# Fitting an antibody to a winged helix-turn-helix domain

A surface that mixes oily side chains with charged and polar groups poses a chemical problem: a binder gains by covering the former, but pays for stripping water from the latter. The target here, a winged helix-turn-helix domain-containing protein from Thermoplasmata, presented such a surface to an antibody Fv. All structures and binding outcomes below were computed, and none has experimental support.

Target sequence: MDVSRMFGESAGKVWNYLMERGPSSERKLRRKTKLEEREFFGAVGWLAREDKIAKERNIYMIGKTNLTWEIGSRAGKVWKALSIWGELSEDELSNLLDMERREVLSALGWLAREDKVEFVNNRWRLKEIIE

Starting antibody: VH: QVQLVQSGAEVKKPGSSVKVSCKASGGISRRNSFNWVRQAPGQGLEWMGGINIYEGVTNYAQKFQGRVTITADKSTSTAYMELSSLRSEDTAVYYCARKTSSGSNSIYAMGVWGQGTTVTVSS VL: QSVLTQPPSASGTPGQRVTISCSGSSSNIGLFGVNWYQQLPGTAPKLLIYDNNKRPSGVPDRFSGSKSGTSASLAISGLQSEDEADYYCAALGDSLGELVFGGGIKLTVL

Backbone model:
Amino acid sequence: MDVSRMFGESAGKVWNYLMERGPSSERKLRRKTKLEEREFFGAVGWLAREDKIAKERNIYMIGKTNLTWEIGSRAGKVWKALSIWGELSEDELSNLLDMERREVLSALGWLAREDKVEFVNNRWRLKEIIE
Amino acid sequence: QVQLVQSGAEVKKPGSSVKVSCKASGGISRRNSFNWVRQAPGQGLEWMGGINIYEGVTNYAQKFQGRVTITADKSTSTAYMELSSLRSEDTAVYYCARKTSSGSNSIYAMGVWGQGTTVTVSS
Amino acid sequence: QSVLTQPPSASGTPGQRVTISCSGSSSNIGLFGVNWYQQLPGTAPKLLIYDNNKRPSGVPDRFSGSKSGTSASLAISGLQSEDEADYYCAALGDSLGELVFGGGIKLTVL
Repeated sequence: MDVSRMFGESAGKVWNYLMERGPSSERKLRRKTKLEEREFFGAVGWLAREDKIAKERNIYMIGKTNLTWEIGSRAGKVWKALSIWGELSEDELSNLLDMERREVLSALGWLAREDKVEFVNNRWRLKEIIE
Repeated sequence: QVQLVQSGAEVKKPGSSVKVSCKASGGISRRNSFNWVRQAPGQGLEWMGGINIYEGVTNYAQKFQGRVTITADKSTSTAYMELSSLRSEDTAVYYCARKTSSGSNSIYAMGVWGQGTTVTVSS
Repeated sequence: QSVLTQPPSASGTPGQRVTISCSGSSSNIGLFGVNWYQQLPGTAPKLLIYDNNKRPSGVPDRFSGSKSGTSASLAISGLQSEDEADYYCAALGDSLGELVFGGGIKLTVL
């Protein structure tokens, strides 16, 4: 599966719901979009990288992101771990970086929006550069 | 497949530095890192650190932090390890190694090893 | 001592099955895949098993690996004289920066 397509499609569902219904809780968003944990938190990271989603406490809304420090810095840590060790599962990333799975997933969504990562055999790795 | 060819044996005095090279044939990959592992006479394997050549990211074992410097030259597909302030206990065979290209799922499976470089530190 | 603990030696006779152990902790073997290396006298290490139980191309199927909790095992069936070597387990430690090796075990074929 192309993770960039999967997260991009999920990001579209989250964004469309917020456009149509306004600010919404995480629980409502997941229920109404029918996104599983990976898809939802990946979508949040993707939208944050696009500067299209903001969060106040547990409420998500469309708008200029305020998540760059939170998700963007975690994405940097995930990127470094993949650079050093190559391929890592979500659980391995969570343990190595002392991050919750949802935080790892949003960081991966951010990196996927940058076209930097791929998911193969249940593990994440950096994409090769074709020059 | 990829081969790793290391520089020749060295004899050094205490307090000096040594720089060992490791050239990869067959290219390099963004997904792989080059690693330095040493083995003192009659002793086990000891990881010293590694480098991702494309990203320029290094990582060092805490024991060697401050004494080891790992660098690379992308244009020649060559990694280097420099160990400073040498002591007699640094006498060892120094290996470079990297992850296999055959799709290992391990975090750090080193399937390709250089021949080793013997470094002798004596007064 | 080594973070990963291996007995210092083991022995067997040709044709036997030998099991070599590696003990770690919840912060290494409990979280990460275990790799095994064979080192023949005077040579560089060779990857024998990766990710607990997988064999690289060219490694005979008489070599097998397993993991249970914080311990790992390498089994060698149909022992041959050329299997006389040092064997190392390895895993990533819980800190983001270090690969750890077991102390090594010398296998003697009698």

Antibody residues carry HC (heavy chain) or LC (light chain), and residues without a prefix belong to the target. Numbering runs sequentially along each chain.

## 1. HC p.Arg31Gly

When HC p.Arg31Gly was introduced, the predicted complex was weaker than that of the starting design. In CDR-H1, the arginine had formed salt bridges with Glu118 and Glu128, lain against Arg125 despite their like charges, and hydrogen-bonded to the Leu126 backbone. The variant could not be placed reliably, but losing a side chain that paired with this acidic patch probably explained the drop.

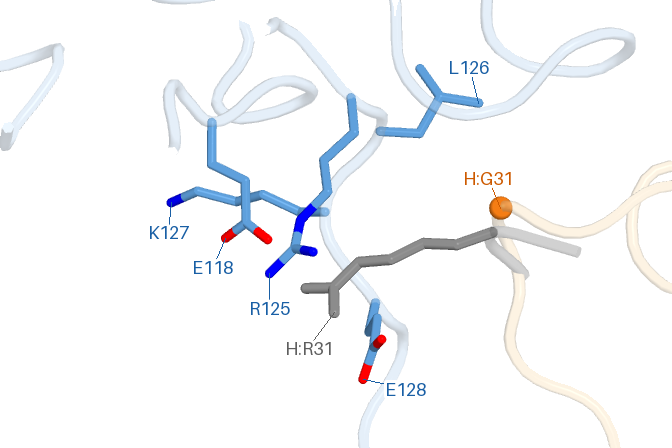
HC p.Arg31Gly is shown near Glu118, Arg125 and Glu128, with the old side chain gray, the new residue orange and target residues blue. Only one of the repeated predictions is pictured each time, with dashes for its possible hydrogen bonds; some don't hold up in repeat predictions, and the text doesn't count them.

## 2. HC p.Arg30Asp

A charge reversal, HC p.Arg30Asp, greatly weakened predicted binding. This CDR-H1 arginine had touched Ile129 and hydrogen-bonded to the Lys127 backbone, while its own backbone bonded to Glu128. No dependable structure emerged for the variant, so repulsion between aspartate and Glu128 remained an inference.

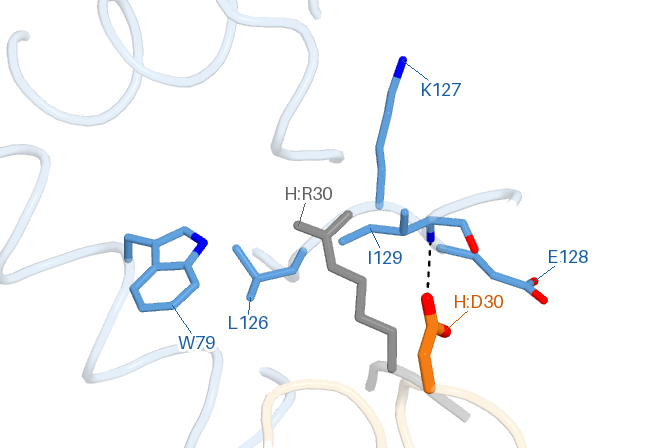
HC p.Arg30Asp is shown with Lys127, Glu128 and Ile129.

## 3. HC p.Arg30Ser

After HC p.Arg30Ser, the antibody was expected to bind about as before. Serine gave up the bonds to Lys127 and Glu128, but stayed against Ile129 and hydrogen-bonded to its backbone. A positive charge thus seemed dispensable here, suggesting that aspartate had suffered for its negative one. The starting design remained the best so far.

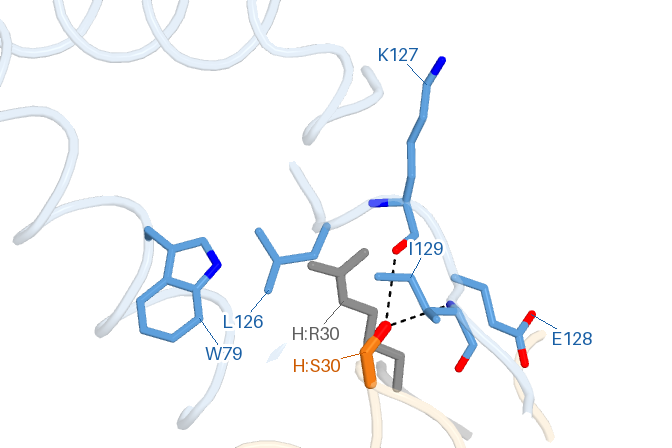
HC p.Arg30Ser appears beside Lys127, Glu128 and Ile129.

## 4. HC p.Ser33Asp and HC p.Asn52Tyr

When HC p.Ser33Asp and HC p.Asn52Tyr were introduced together, the modelled complex was far weaker. The CDR-H1 serine and CDR-H2 asparagine had hydrogen-bonded to the backbones of Ile84 and Ser83, respectively, near a helix end. Exposed carbonyls at such a spot suit compact donors, so either added charge or added bulk could have interfered. The variant's pose was uncertain, and neither mutation was tested alone.

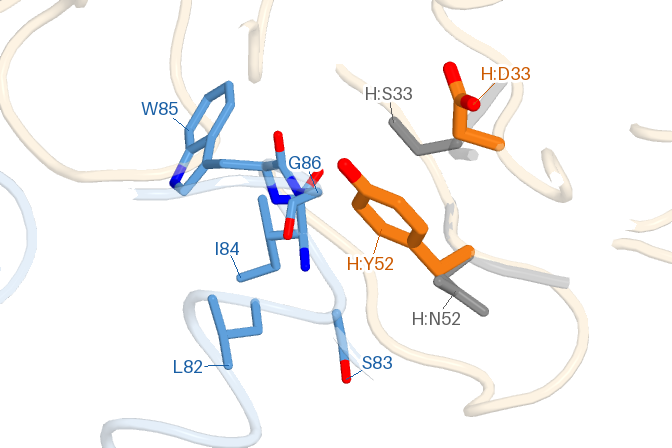
HC p.Ser33Asp and HC p.Asn52Tyr are overlaid on the earlier pose near Ser83, Ile84 and Trp85.

## 5. HC p.Asn105Thr

A polar exchange in CDR-H3, HC p.Asn105Thr, left predicted binding essentially unchanged. The asparagine's backbone had bonded to Arg123, whereas threonine made no lasting contact. HC Ile107 newly touched Gly86, perhaps offsetting the loss. The mutation was not kept.

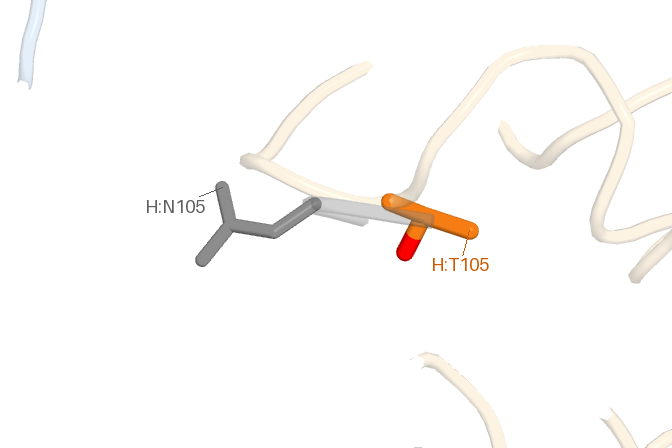
HC p.Asn105Thr is shown with the old binder overlaid on the new pose and no target residue near enough to draw.

## 6. HC p.Glu55Phe

After HC p.Glu55Phe, computed binding stayed about the same. The new CDR-H2 ring preserved the contact with Trp79 and reached Leu126, but HC Val57 lost touch with Ser83. Extra hydrophobic surface here apparently brought no net benefit, and the design was set aside.

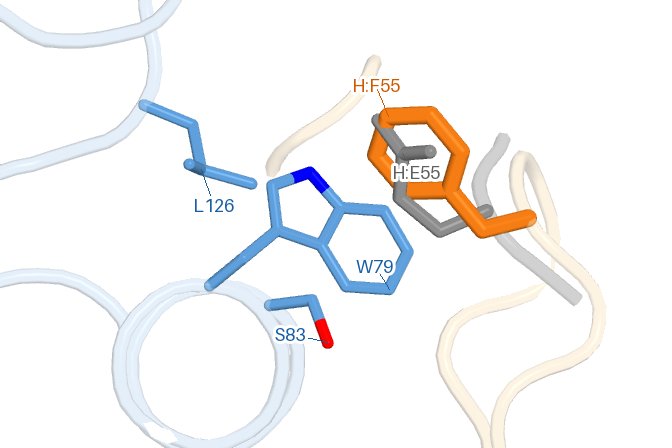
HC p.Glu55Phe is shown with Trp79, Ser83 and Leu126.

## 7. LC p.Phe32Met and LC p.Gly97Phe

When LC p.Phe32Met and LC p.Gly97Phe were combined, the predicted complex was about as tight as before. In CDR-L1, methionine kept the contact with Glu92 but lost Leu96. In CDR-L3, where glycine had only grazed Trp85, phenylalanine covered Ala81, Ile84 and Trp85, while framework HC Trp47 lost its contact with Trp85. Gains and losses may have cancelled, and neither mutation was retained.

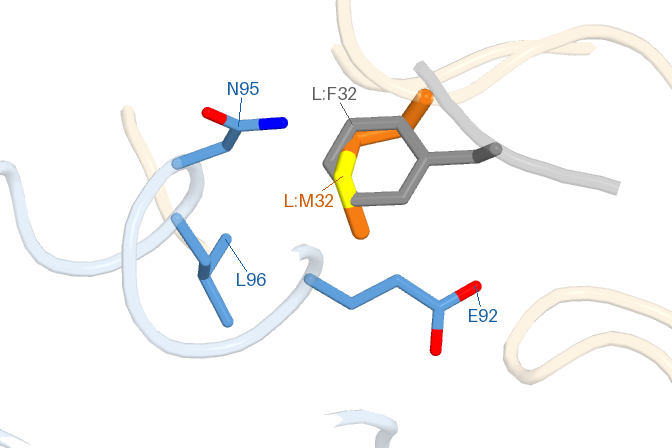
LC p.Phe32Met is shown with Glu92, Asn95 and Leu96.

## 8. HC p.Ile107Asn

A hydrophobic-to-polar change, HC p.Ile107Asn, strengthened predicted binding. The CDR-H3 isoleucine had rested against Trp85 and Leu88. Asparagine gave up Leu88 but stayed on Trp85, hydrogen-bonded to the Ile84 backbone, and formed a backbone-to-backbone bond with Trp85. Its amide probably satisfied a carbonyl at the helix end, which a hydrocarbon cannot do. This became the best design so far.

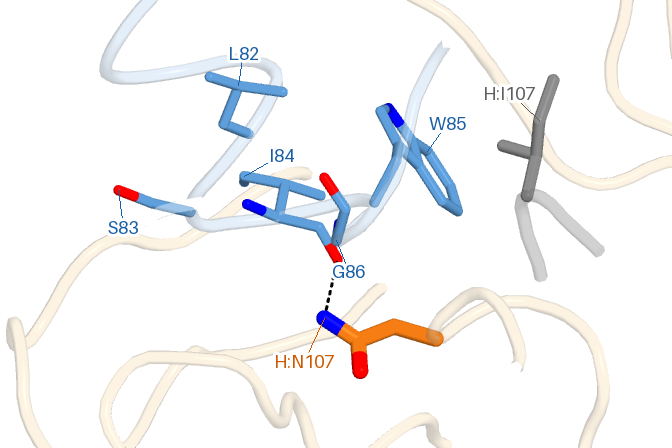
HC p.Ile107Asn is shown near Ile84, Trp85 and Gly86, with the old binder overlaid on the new pose.

## 9. LC p.Asp94Ser

After LC p.Asp94Ser, the antibody was expected to bind far more tightly. The CDR-L3 aspartate had scarcely reached Leu96, whereas serine settled against Asn95. Elsewhere, HC Asn105 engaged Glu87 through packing and hydrogen bonds, although LC Asp51 lost its salt bridge with Arg123. Removing an unpaired charge, which is costly to bury, may have let the loops seat better. The mutation was carried forward.

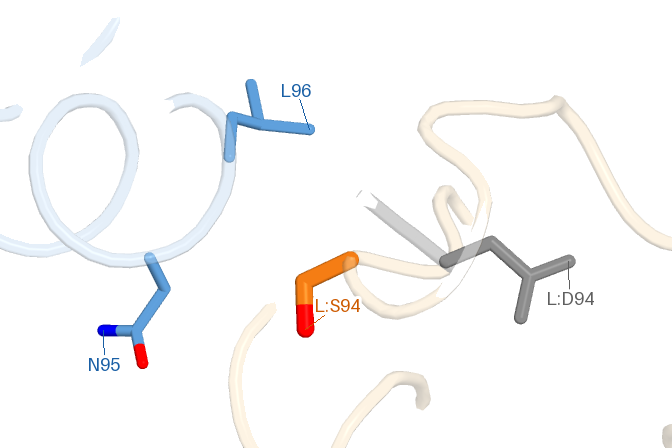
LC p.Asp94Ser appears beside Asn95 and Leu96.

## 10. HC p.Asn107Arg

When HC p.Asn107Arg was introduced, the modelled complex was much weaker than the best design so far. Arginine abandoned the backbone bonds at Ile84 and Trp85, lying instead against Glu87 and the like-charged Arg123. HC Asn105 also lost its hold on Glu87. A new salt bridge from the arginine to Glu92 apparently could not repay these losses, so asparagine stayed.

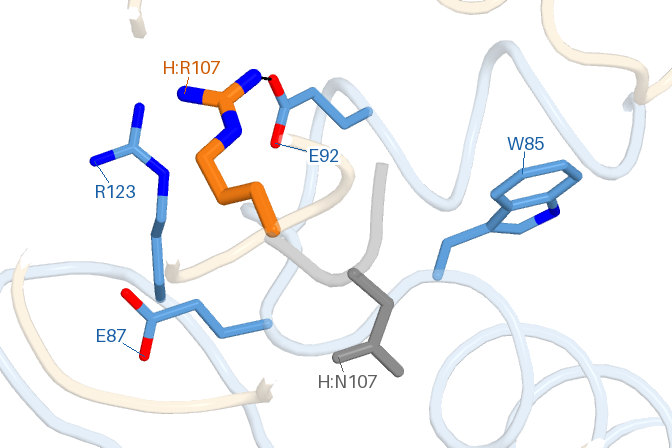
HC p.Asn107Arg is shown with Trp85, Glu87, Glu92 and Arg123, with the old binder overlaid on the new pose.

## 11. LC p.Leu31Asn

An amide in CDR-L1, from LC p.Leu31Asn, left computed binding much as it was. Asparagine kept leucine's contact with Asn95 and added a hydrogen bond to it, and LC Phe32 reached Asn95 too. However, HC Asn105 lost packing and a hydrogen bond with Glu87, plausibly an even trade. Leucine was retained.

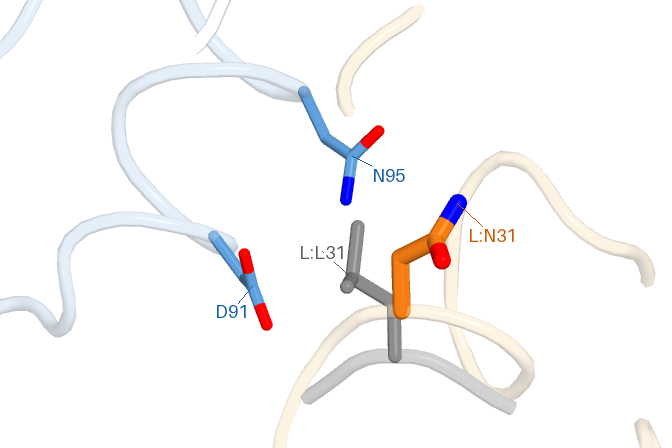
LC p.Leu31Asn is shown with Asp91 and Asn95.

## 12. HC p.Ser33Ala and LC p.Gly33Trp

After HC p.Ser33Ala and LC p.Gly33Trp, the antibody was predicted to bind more tightly. Alanine remained against Ile84 without serine's hydrogen bond, and HC Asn107 gained a bond to the Ser83 backbone. In CDR-L1, glycine had only brushed Glu92, whereas tryptophan lay against Arg123, a pairing that aromatic rings often favor. Neither mutation could be credited alone, and both entered the best design so far.

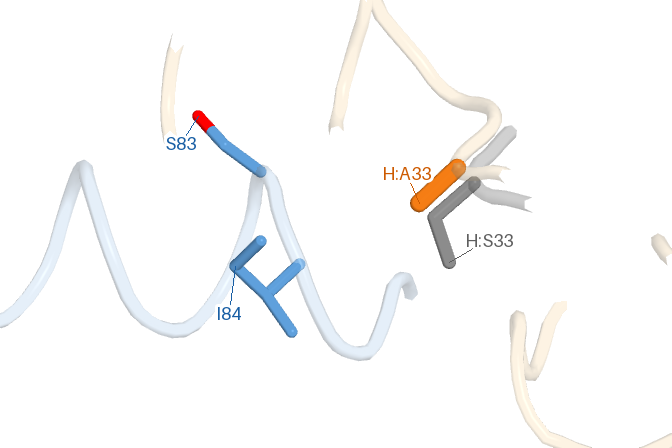
HC p.Ser33Ala appears beside Ser83 and Ile84.

## 13. LC p.Phe32Leu

When LC p.Phe32Leu was introduced, the predicted complex was far weaker. Leucine still touched Glu92 but missed Leu96, and LC Ser94 parted from Asn95, suggesting that the ring's reach mattered. Methionine had also lost Leu96 in design 7 with no net penalty, but in a different background and beside a mutation that may have compensated. Phenylalanine stayed.

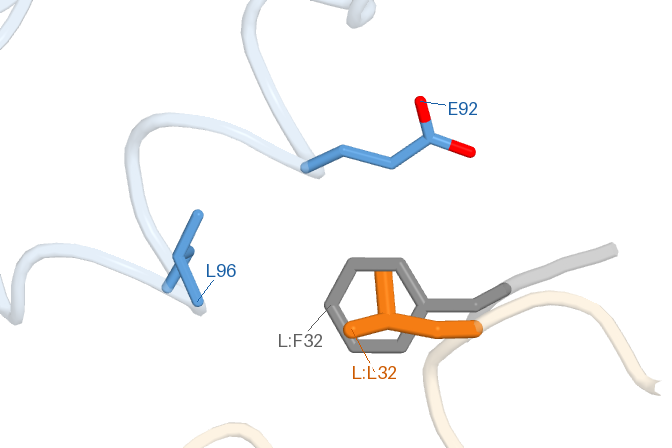
LC p.Phe32Leu is shown with Glu92 and Leu96.

## 14. HC p.Ser106Trp

An enlargement in CDR-H3, HC p.Ser106Trp, sharply weakened modelled binding. Serine had only skimmed Trp85, Glu87 and Arg123, and tryptophan found no stable contact. HC Asn107 lost its bond to Ser83, although HC Arg31 regained a salt bridge with Glu128. The contacts explained little of so large a drop; the bulk may have disturbed the loop. The design was discarded.

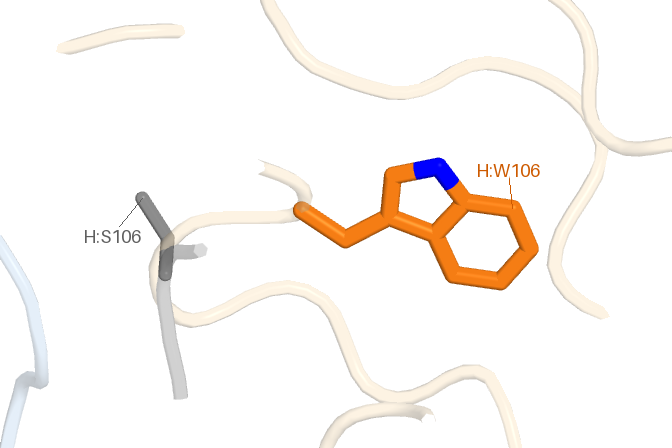
HC p.Ser106Trp is shown with the old binder overlaid on the new pose and no target residue within drawing range.

## 15. HC p.Tyr54Arg

After HC p.Tyr54Arg, the antibody was expected to bind much more loosely. The CDR-H2 tyrosine had leaned on Ile129 and hydrogen-bonded to Glu131. Arginine kept Ile129 and bonded to the Lys127 backbone instead, but HC Arg30 lost its packing with Leu126 and Ile129, and HC Arg31 its salt bridge with Glu118. Another positive charge may have unsettled those arginines. Tyrosine was kept.

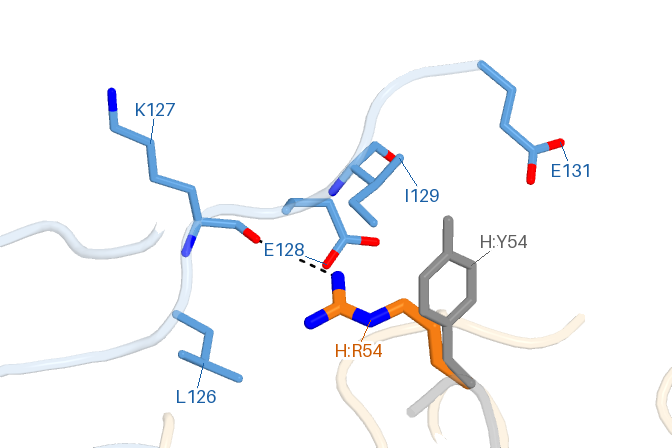
HC p.Tyr54Arg is shown with Lys127, Ile129 and Glu131.

## What the predictions favored

Design 12 was the best overall, with far stronger predicted binding than the start. It carried HC p.Ser33Ala, HC p.Ile107Asn, LC p.Gly33Trp and LC p.Asp94Ser, and its interface was modelled with confidence.

Final antibody: VH: QVQLVQSGAEVKKPGSSVKVSCKASGGISRRNAFNWVRQAPGQGLEWMGGINIYEGVTNYAQKFQGRVTITADKSTSTAYMELSSLRSEDTAVYYCARKTSSGSNSNYAMGVWGQGTTVTVSS VL: QSVLTQPPSASGTPGQRVTISCSGSSSNIGLFWVNWYQQLPGTAPKLLIYDNNKRPSGVPDRFSGSKSGTSASLAISGLQSEDEADYYCAALGSSLGELVFGGGIKLTVL

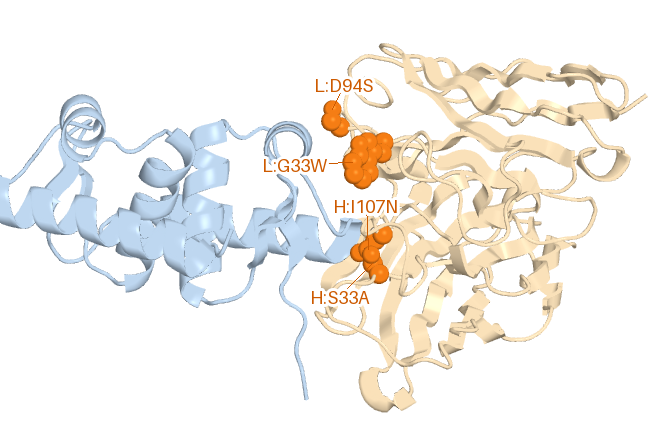
The final complex is shown with the target pale blue, the antibody pale orange and side chains that differ from the start as orange spheres.

At the helix end spanning Ser83 to Trp85, the predictions favored a compact hydrogen-bond donor, HC Asn107, over isoleucine or arginine. HC Asn52 bonded to the same stretch of backbone, and HC Asn105 held nearby Glu87. Around them, HC Ala33 and HC Val57 covered Ile84, while HC Trp47, HC Tyr108, LC Leu92 and LC Leu99 surrounded Trp85.

On one flank, the models favored positive HC Arg31 at Glu118 and aromatic HC Tyr54 at Ile129 and Glu131. On the other, they favored small, neutral LC Ser94 at Asn95, the ring of LC Phe32 at Leu96 and, jointly with HC Ala33, LC Trp33 at Arg123.

The predictions argued against aspartate at HC 30 or LC 94, glycine at HC 31, leucine at LC 32, arginine at HC 54 or HC 107, tryptophan at HC 106, and HC Asp33 paired with HC Tyr52. A new contact often came with losses elsewhere, so each had to be weighed across the whole interface.